# Antibody mutations against a LexA repressor DNA-binding domain

A histidine in a loop just beyond a helix marks one edge of this site, on a LexA repressor DNA-binding domain-containing protein from Bacillales. The binder is an antibody Fv. All structures and binding effects described here are computed predictions rather than measurements.

Target: MQIRSLQMRMEHTEQEIYEQIVKYMRKHHKAPTMRELSRLCTSVSSTSTIKAYLDRLKQKGMLHYEPKTPRSISLLKELPQAK

Starting design: VH: QVQLQQSDAELVKPGASVKISCKASGYNFTSLVMHWVKQKPEQGLEWIGYIIALNGITKYNEKFKGKATLTADKSSSTAYMQLNSLTSEDSAVYFCKMTPPHYWGQGTTLTVSS VL: DIVMTQSQKFMSTSLGNRVSVTCKASQNVNKWVAWFQQKPGQSPKTLIYSASTRHSGVPDRFTGSGSGTDFTLTINNVQSEDLAEYFCQQSDSSPYTFGGGTKLEIK

Structure prediction before any mutation:
């Protein structure tokens, strides 16, 4: 089953990053750093690649963040959470 | 644990301004987006806008530009909504709401009376 | 502005029944629809977000479905505490508009 609707298409890597952000925020009550996300995700291992995907998610209106500010991710839309 | 506590009801005169507060606890304030919603019995619910608590970036319903000003104070974990040039049409219950997770404040009743 | 239409303003039902509250968007809003419950004298409570995802603590008898323009909140096995008004809201495009509400009454 698709994790998102057919009308909103996210790459697998974007979806993984978004899900890890949600999981982290729910558990820790704060935003993750890009370094933390790189360690939590399986399809991305570098912070520069994490930044590239965060820029894409920001462009899509899914989140806001400031690249030079740690823990600056704010979610603007809510995707269905994986289990 | 997570709680949004709004300021007390207000009774004000036309032409005045009011500032409604929404204090967040149990969640990192700089990681939240605070929305504001107006409720009138006959007009239902209207979204006013949001503020990103970290940096004060706002987005407004165009209908409320010039009427509402959203701010946030990180040191007190409090979001504010100021309403200007009040008229009887501004009489309503106002809610703050954060996402995610979804929590609603208890509401602040504003009565504008001559 | 995207208009969210809840065509039924009032619905009456009996305990244990199944009811469906509908919401139509004036244009495609993908899955960016939430459902709220508001009991008399209380603030709203989020039941469903992203069209079909239950918020934590919401009983599984509440289900949401739909995408695009047609959305449904289904309440199975209606309980007395479900006496409330139900609103949809889209968050696809600013301004994030609400439906007019549907009041559920229990006979």
């Amino acid at each position: 089953m698709q994790i998102r609707s057919l009308q909103m298409r996210m790459e697998h890597t974007e979806q993984e990053i978004y899900e890890q952000i949600v999981k982290y925020m729910r558990k820790h009550h704060k935003a993750p750093t890009m370094r933390e996300l790189s360690r939590l995700c399986t399809s991305v291992s570098s912070t520069s690649t994490i930044k590239a995907y965060l820029d894409r998610l920001k462009q899509k209106g899914m989140l806001h963040y400031e690249p030079k500010t740690p823990r600056s991710i704010s979610l603007l839309k809510e995707l269905p959470q994986a289990k | 644990q997570v709680q949004l506590q709004q300021s007390d009801a207000e009774l004000v005169k036309p032409g005045a301004s009011v500032k409604i507060s929404c204090k967040a606890s149990g969640y990192n304030f700089t990681s939240l987006v605070m929305h504001w919603v107006k409720q009138k019995p006959e007009q239902g619910l209207e979204w006013i806008g949001y503020i990103i608590a970290l940096n004060g970036i706002t987005k407004y319903n165009e209908k409320f530009k010039g009427k509402a000003t959203l701010t946030a104070d990180k040191s007190s974990s409090t979001a504010y909504m100021q309403l200007n040039s009040l008229t009887s049409e501004d009489s309503a219950v106002y809610f703050c709401k954060m996402t995610p997770p979804h929590y609603w404040g208890q509401g602040t009743t504003l009565t504008v009376s001559s | 502005d995207i208009v969210m239409t809840q065509s039924q303003k009032f619905m009456s039902t009996s305990l244990g029944n199944r009811v469906s509250v509908t919401c139509k968007a004036s244009q495609n809003v993908n899955k960016w629809v939430a459902w709220f419950q508001q009991k008399p004298g209380q603030s709203p409570k989020t039941l469903i977000y992203s069209a079909s995802t239950r918020h934590s603590g919401v009983p599984d008898r509440f289900t949401g479905s739909g995408s695009g323009t047609d959305f449904t909140l289904t309440i199975n096995n209606v309980q007395s505490e479900d006496l409330a008004e139900y609103f949809c809201q889209q968050s696809d495009s600013s301004p994030y508009t609400f439906g007019g509400g549907t009041k559920l009454e229990i006979k």

That histidine is target His29. Numbering is sequential along each chain, and antibody residues are marked VH or VL. Each trial is compared with the baseline, the best design so far.

## VH Asn28 to His, VH Val33 to Glu

What do a ring and an acid do in CDR-H1? Predicted binding is far weaker. In the baseline, VH Asn28 shares a backbone hydrogen bond with target His29 and packs against Lys30, while VH Val33 grazes target Ser74, Leu75 and Leu76. A charge beside those leucines may be costly, but the variant has no reliable pose to check.

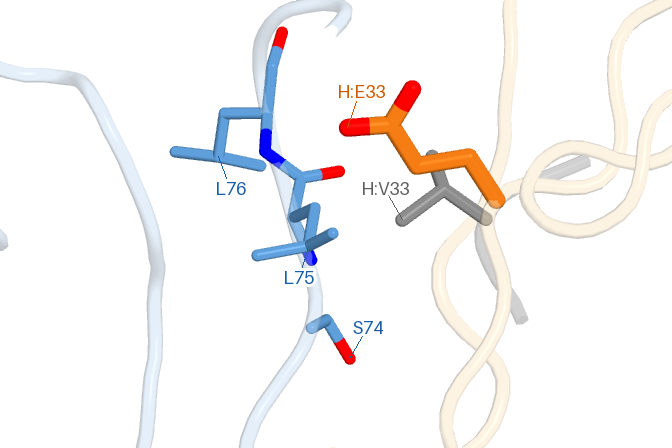
VH Val33 to Glu near target Ser74, Leu75 and Leu76, with the old side chain gray, the new one orange and the target blue. The close-ups each come from a single predicted structure, whose polar contacts are dashed; the text counts only contacts that most of the models share.

## VH Tyr27 to His, VH Leu32 to Ala

How do two smaller side chains fare? The design ranks worse, and its placement is uncertain. VH Tyr27 normally rests against target His29, while VH Leu32 only brushes target Ser74. Shrinking them could reduce packing or loosen the loop.

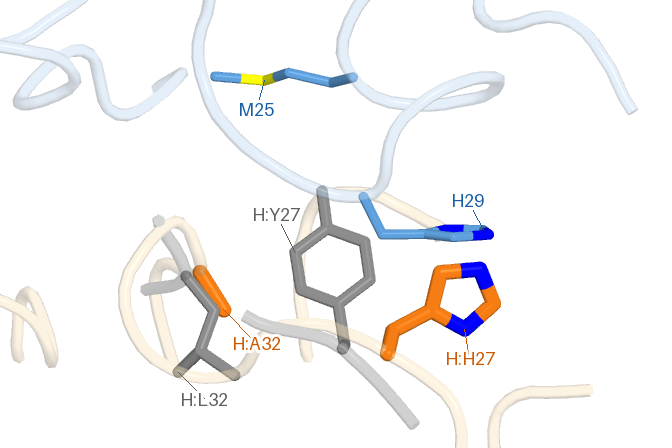
VH Tyr27 to His and Leu32 to Ala, with target Met25 and His29.

## VH Gly26 to Ser, VH Thr99 to Glu

Do an added hydroxyl and an acid matter? They are predicted to be neutral, so the baseline stays. VH Ser26 keeps glycine's hydrogen bond to target His29, which uses the binder's backbone. VH Glu99 merely grazes target Leu75, as threonine does, and VH Ser31 gains a backbone hydrogen bond to target Ser74.

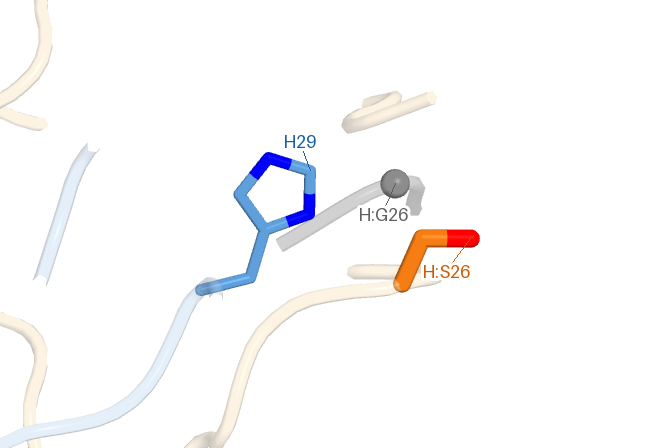
VH Gly26 to Ser beside target His29.

## VH Leu32 to Glu, VH Thr99 to Ala, VL Asn30 to Ser

What follows from adding an acid and trimming two side chains? Predicted affinity is essentially unchanged, and the baseline stays. VH Glu32 and Ala99 hardly reach the target, and VL Ser30 gives up asparagine's contact with target Gln7. VH Asn28 and Ser31 lose contacts with target His29, Lys30 and Ala31, but new ones around target Ile73 and Ser74 may compensate.

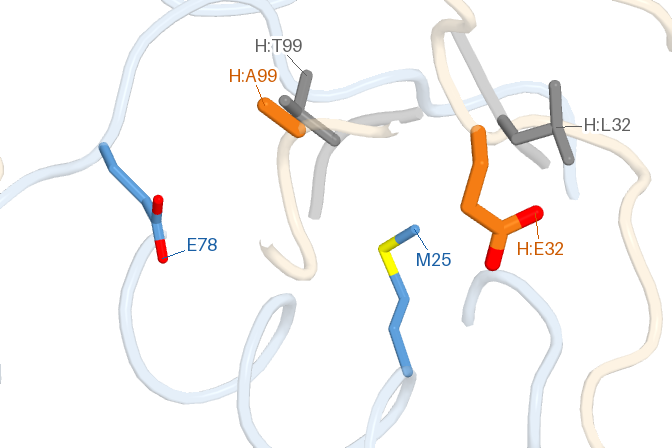
VH Thr99 to Ala and Leu32 to Glu, with target Met25 and Glu78.

## VH Ser31 to Gln, VL Ser50 to Met, VL Asp92 to Gly

What happens when two serines grow and an aspartate shrinks? The variant is predicted to bind worse and has no dependable pose. In the baseline, VH Ser31 and VL Ser50 hydrogen-bond to the backbone of target Ala31 and Glu78 respectively, and the VL Asp92 backbone bonds to target Lys77. Any of these could be disturbed.

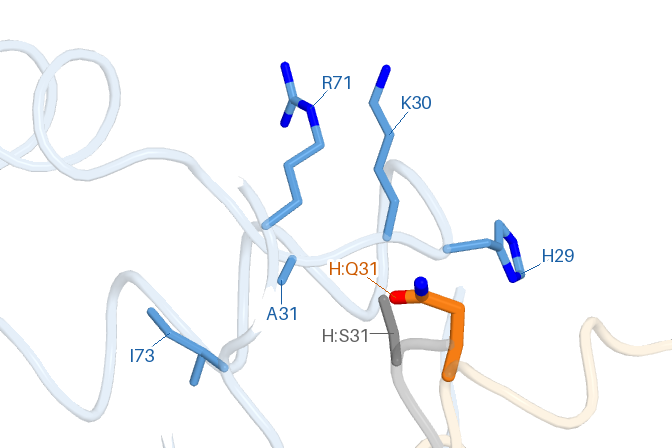
VH Ser31 to Gln near target His29, Lys30, Ala31, Arg71 and Ile73.

## VH Thr99 to His

How does histidine compare with threonine here? Predicted binding is stronger, and this becomes the baseline. The ring adds a light touch on target Leu76 to those on Leu75 and Glu78, while VH Val33 now packs against target Ser74. Histidine may fill space that glutamate and alanine do not, though such faint contacts explain little.

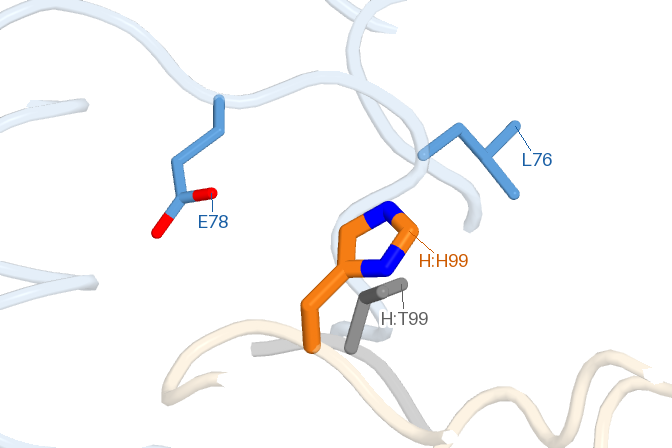
VH Thr99 to His near target Leu76 and Glu78.

## VH Ile52 to Pro, VL Ser91 to Leu

What do proline and leucine bring? Predicted affinity decreases sharply. VH Pro52 loses isoleucine's packing on target His64, and nearby VH Asn55 loses its hydrogen bond to target Glu66, suggesting that proline reshapes CDR-H2. VL Leu91 also lacks serine's backbone bond to target Lys77, so both chains may contribute.

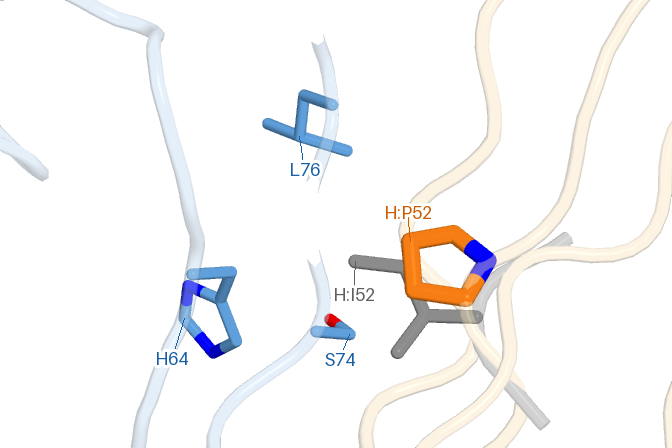
VH Ile52 to Pro with target His64, Ser74 and Leu76.

## VH Val33 to Tyr, VH Asn55 to Lys

Is there room for two larger residues? The design ranks far worse, with no trustworthy pose. Tyrosine may crowd target Ser74 and Leu76, where VH Val33 fits. Lysine could in principle pair with target Glu66, but cannot copy the geometry of VH Asn55, which hydrogen-bonds to both target His64 and Glu66.

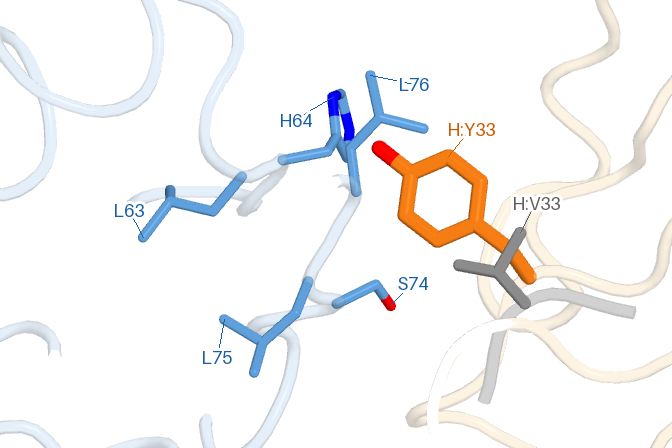
VH Val33 to Tyr near target Leu63, His64, Ser74, Leu75 and Leu76.

## VH His102 to Asn

Can an amide stand in for this ring? The mutation is predicted to be neutral and is not kept. Histidine's hydrogen bond to target Glu78 fades to a glancing contact, while VH Pro100 gains packing on target Met25. The bond may be worth little, or the new packing may offset its loss.

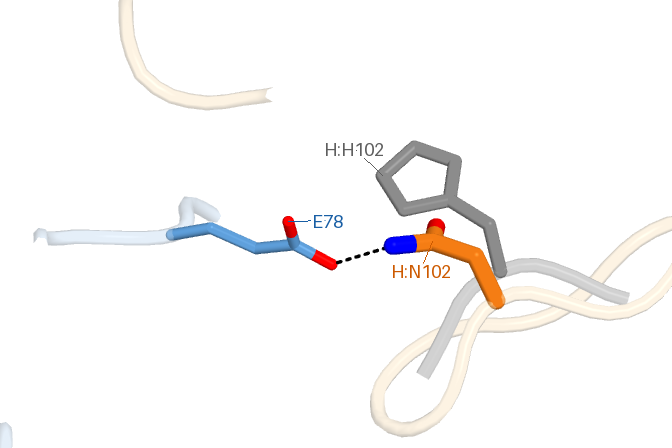
VH His102 to Asn beside target Glu78.

## VH Pro100 to Tyr, VL Trp32 to Tyr

What do two tyrosines change? The pair is predicted to be beneficial, and both join the baseline. VH Tyr100 keeps proline's contact with target Leu75, reaches Val22 and hydrogen-bonds to Arg26, a plausible fit for a nonpolar ring with a polar tip. VH His99 now packs on target Leu75 and Leu76 and bonds to the latter's backbone.

VL Tyr32 lies against target Met62, Lys77 and Glu78, where tryptophan packs on Lys77 and Leu79. VL Ser50 loses its contacts with target Glu78 and Pro80. Neither tyrosine can be credited alone.

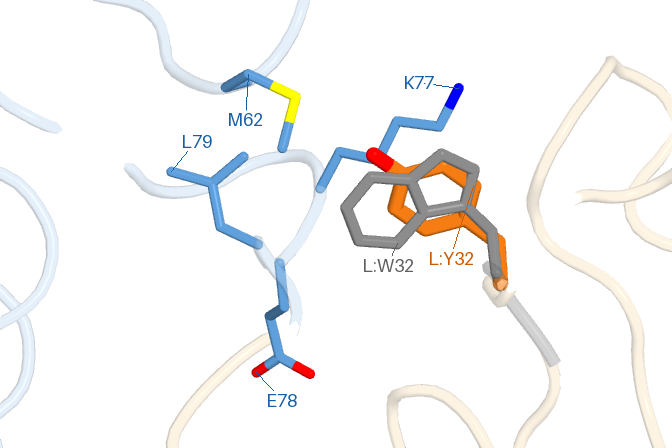
VL Trp32 to Tyr with target Met62, Lys77, Glu78 and Leu79.

## VH Pro101 to Gln

Does the neighboring proline matter? With glutamine, predicted binding is weaker. Neither residue steadily touches the target, so proline probably helps shape CDR-H3. VH His99 loses packing on target Leu75 and VL Tyr32 on target Met62, despite gains elsewhere at target Arg26 and Glu78.

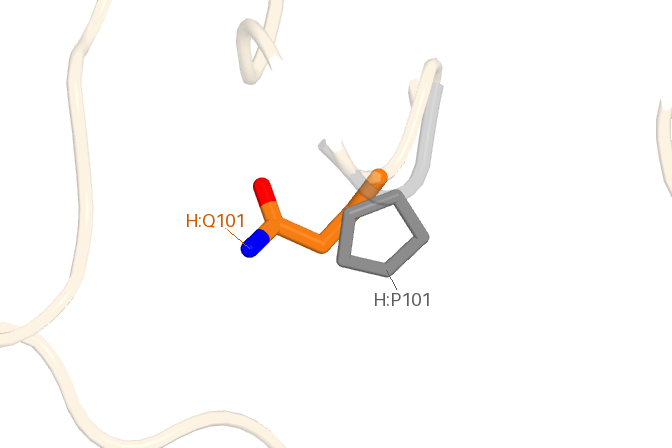
VH Pro101 to Gln, with the old binder laid onto the new pose and no target residue close enough to draw.

## VH Ser31 to Gln, VL Tyr32 to Thr

What if one side chain lengthens and another shortens? The variant is predicted to bind far worse, and its pose is unresolved. Glutamine may be too long where VH Ser31 bonds to the backbone of target Ala31 and Arg71. Threonine probably cannot cover target Met62, Lys77 and Glu78 as VL Tyr32 does.

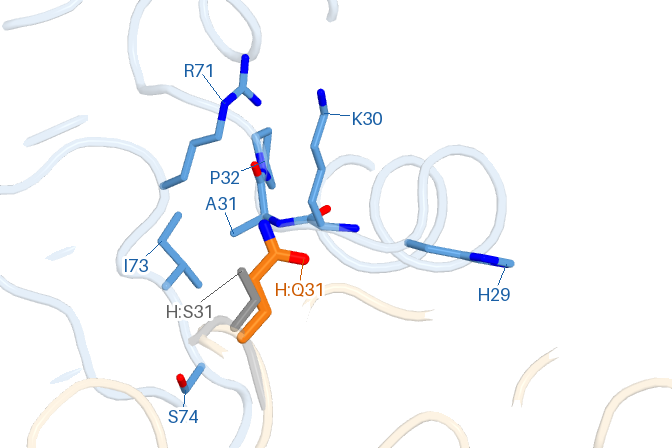
VH Ser31 to Gln, laid onto the baseline pose near target His29, Lys30, Ala31, Pro32, Arg71, Ile73 and Ser74.

## VH Thr30 to Leu, VH Ser31 to Asn, VL Tyr96 to Trp

How do three modest enlargements fare? Predicted affinity increases, and all three enter the baseline. VH Asn31 keeps serine's bonds to the backbone of target Ala31 and Arg71, adds one to that of Ile73, packs on Lys30 and Ala31, and bonds to Ser74 through its own backbone. VH Tyr27 gains target Met25, while VL Tyr32 loses target Met62.

VH Leu30 only skims target Ser74, and VL Trp96 makes no lasting contact. Asparagine is therefore the likeliest contributor, though this trial does not isolate it.

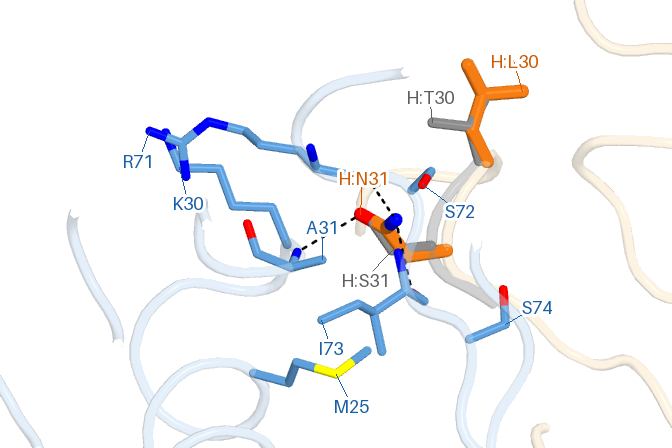
VH Ser31 to Asn and Thr30 to Leu, with target Met25, Lys30, Ala31, Arg71, Ser72, Ile73 and Ser74.

## VH Asn31 to Leu

Can a nonpolar residue of similar size substitute? This single mutation is predicted to be strongly deleterious and leaves no reliable pose. Leucine's side chain cannot hydrogen-bond, so it would probably leave the backbone of target Ala31, Arg71 and Ile73 without a partner.

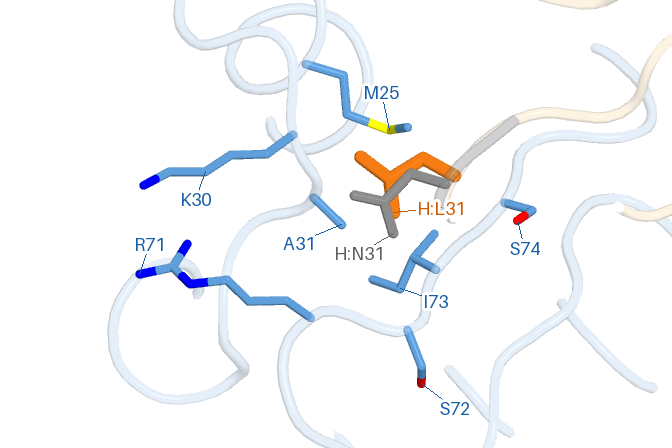
VH Asn31 to Leu, laid onto the baseline pose near target Met25, Lys30, Ala31, Arg71, Ser72, Ile73 and Ser74.

## VH Asn31 to Arg, VL Tyr32 to Leu

What about arginine and leucine? The design ranks far worse and cannot be placed with confidence. Arginine donates hydrogen bonds but may be too long for the niche VH Asn31 occupies. Leucine lacks the ring and hydroxyl of VL Tyr32, which now packs on target Lys77, Glu78 and Pro80 and bonds to the Glu78 backbone.

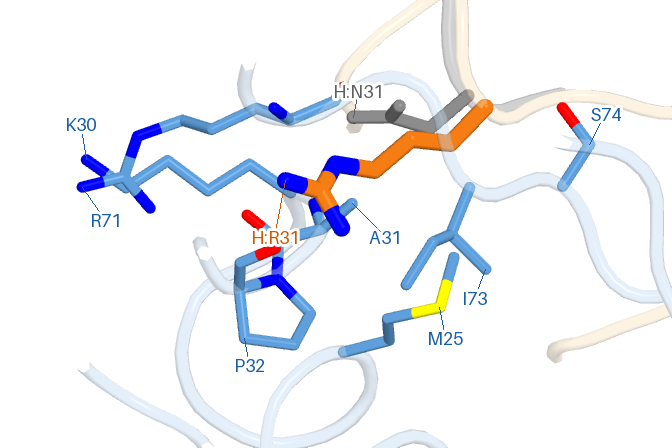
VH Asn31 to Arg, laid onto the baseline pose near target Met25, Lys30, Ala31, Pro32, Arg71, Ile73 and Ser74.

## VH Asn31 to Asp, VH Asn55 to Lys, VH Tyr100 to Phe

What do two charges and a missing hydroxyl do? Predicted binding is much weaker, with no dependable pose. VH Asp31 keeps asparagine's shape but cannot donate side-chain hydrogen bonds to backbone carbonyls. VH Lys55 may disrupt the bonds to target His64 and Glu66, and VH Phe100 cannot hydrogen-bond to target Arg26. Their shares cannot be separated.

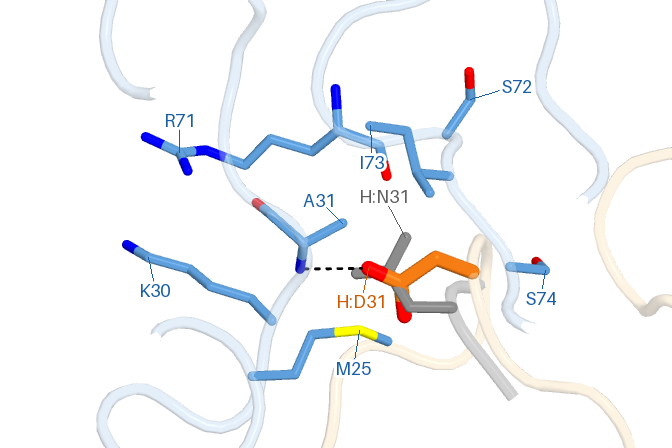
VH Asn31 to Asp with target Met25, Lys30, Ala31, Arg71, Ser72, Ile73 and Ser74.

## VH Asn28 to Thr, VL Tyr32 to Trp, VL Ser52 to Thr

How does tryptophan's return fare alongside two threonines? Predicted affinity decreases steeply. VH Thr28 keeps asparagine's contacts and adds a bond to target His29, while VL Thr52, like serine, has no steady contact. VL Trp32 gains target Met62 but loses Pro80 and the Glu78 backbone bond. VL Asp92 also loses its salt bridge to target Lys77, and VH His99 its packing on target Leu75. These losses may matter, but do not clearly explain so large a drop.

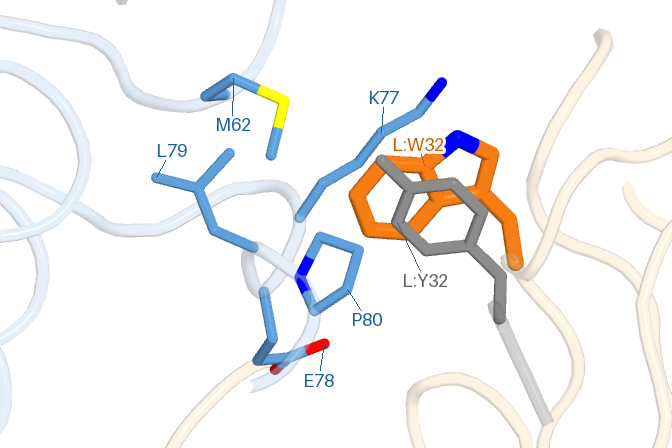
VL Tyr32 to Trp with target Met62, Lys77, Glu78, Leu79 and Pro80.

## The final design and what the target wants

The best design carries VH Leu30, Asn31, His99 and Tyr100, plus VL Tyr32 and Trp96. It ranks far better than the start, and its interface is predicted with confidence.

Final design: VH: QVQLQQSDAELVKPGASVKISCKASGYNFLNLVMHWVKQKPEQGLEWIGYIIALNGITKYNEKFKGKATLTADKSSSTAYMQLNSLTSEDSAVYFCKMHYPHYWGQGTTLTVSS VL: DIVMTQSQKFMSTSLGNRVSVTCKASQNVNKYVAWFQQKPGQSPKTLIYSASTRHSGVPDRFTGSGSGTDFTLTINNVQSEDLAEYFCQQSDSSPWTFGGGTKLEIK

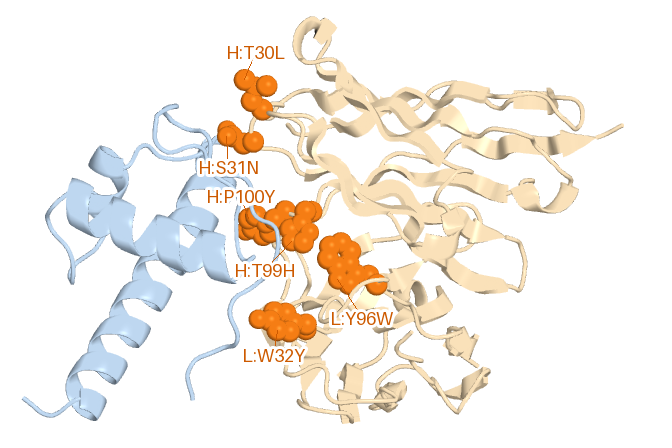
The final complex, with the target pale blue, the binder pale orange and side chains that differ from the start as orange spheres.

The predictions favor a compact hydrogen-bond donor, asparagine, at VH position 31, facing the backbone of target Ala31, Arg71 and Ile73. They also favor VH His99 along target Leu75 and Leu76, and designs pairing VH Tyr100 at target Val22 and Arg26 with VL Tyr32 at target Lys77 and Glu78.

Around these, the preferred design keeps VH Tyr27 and Asn28 at target His29, nonpolar VH Val33 and Ile52 at target Leu76, polar VH Asn55 at target His64 and Glu66, and acidic VL Asp92 at target Lys77. The clearest mutations to avoid are VH Asn31 to Leu and VH Pro101 to Gln. Long or charged residues at VH 31, glutamate or tyrosine at VH 33, lysine at VH 55 and nonaromatic residues at VL 32 also look unfavorable, though they appear only in combinations.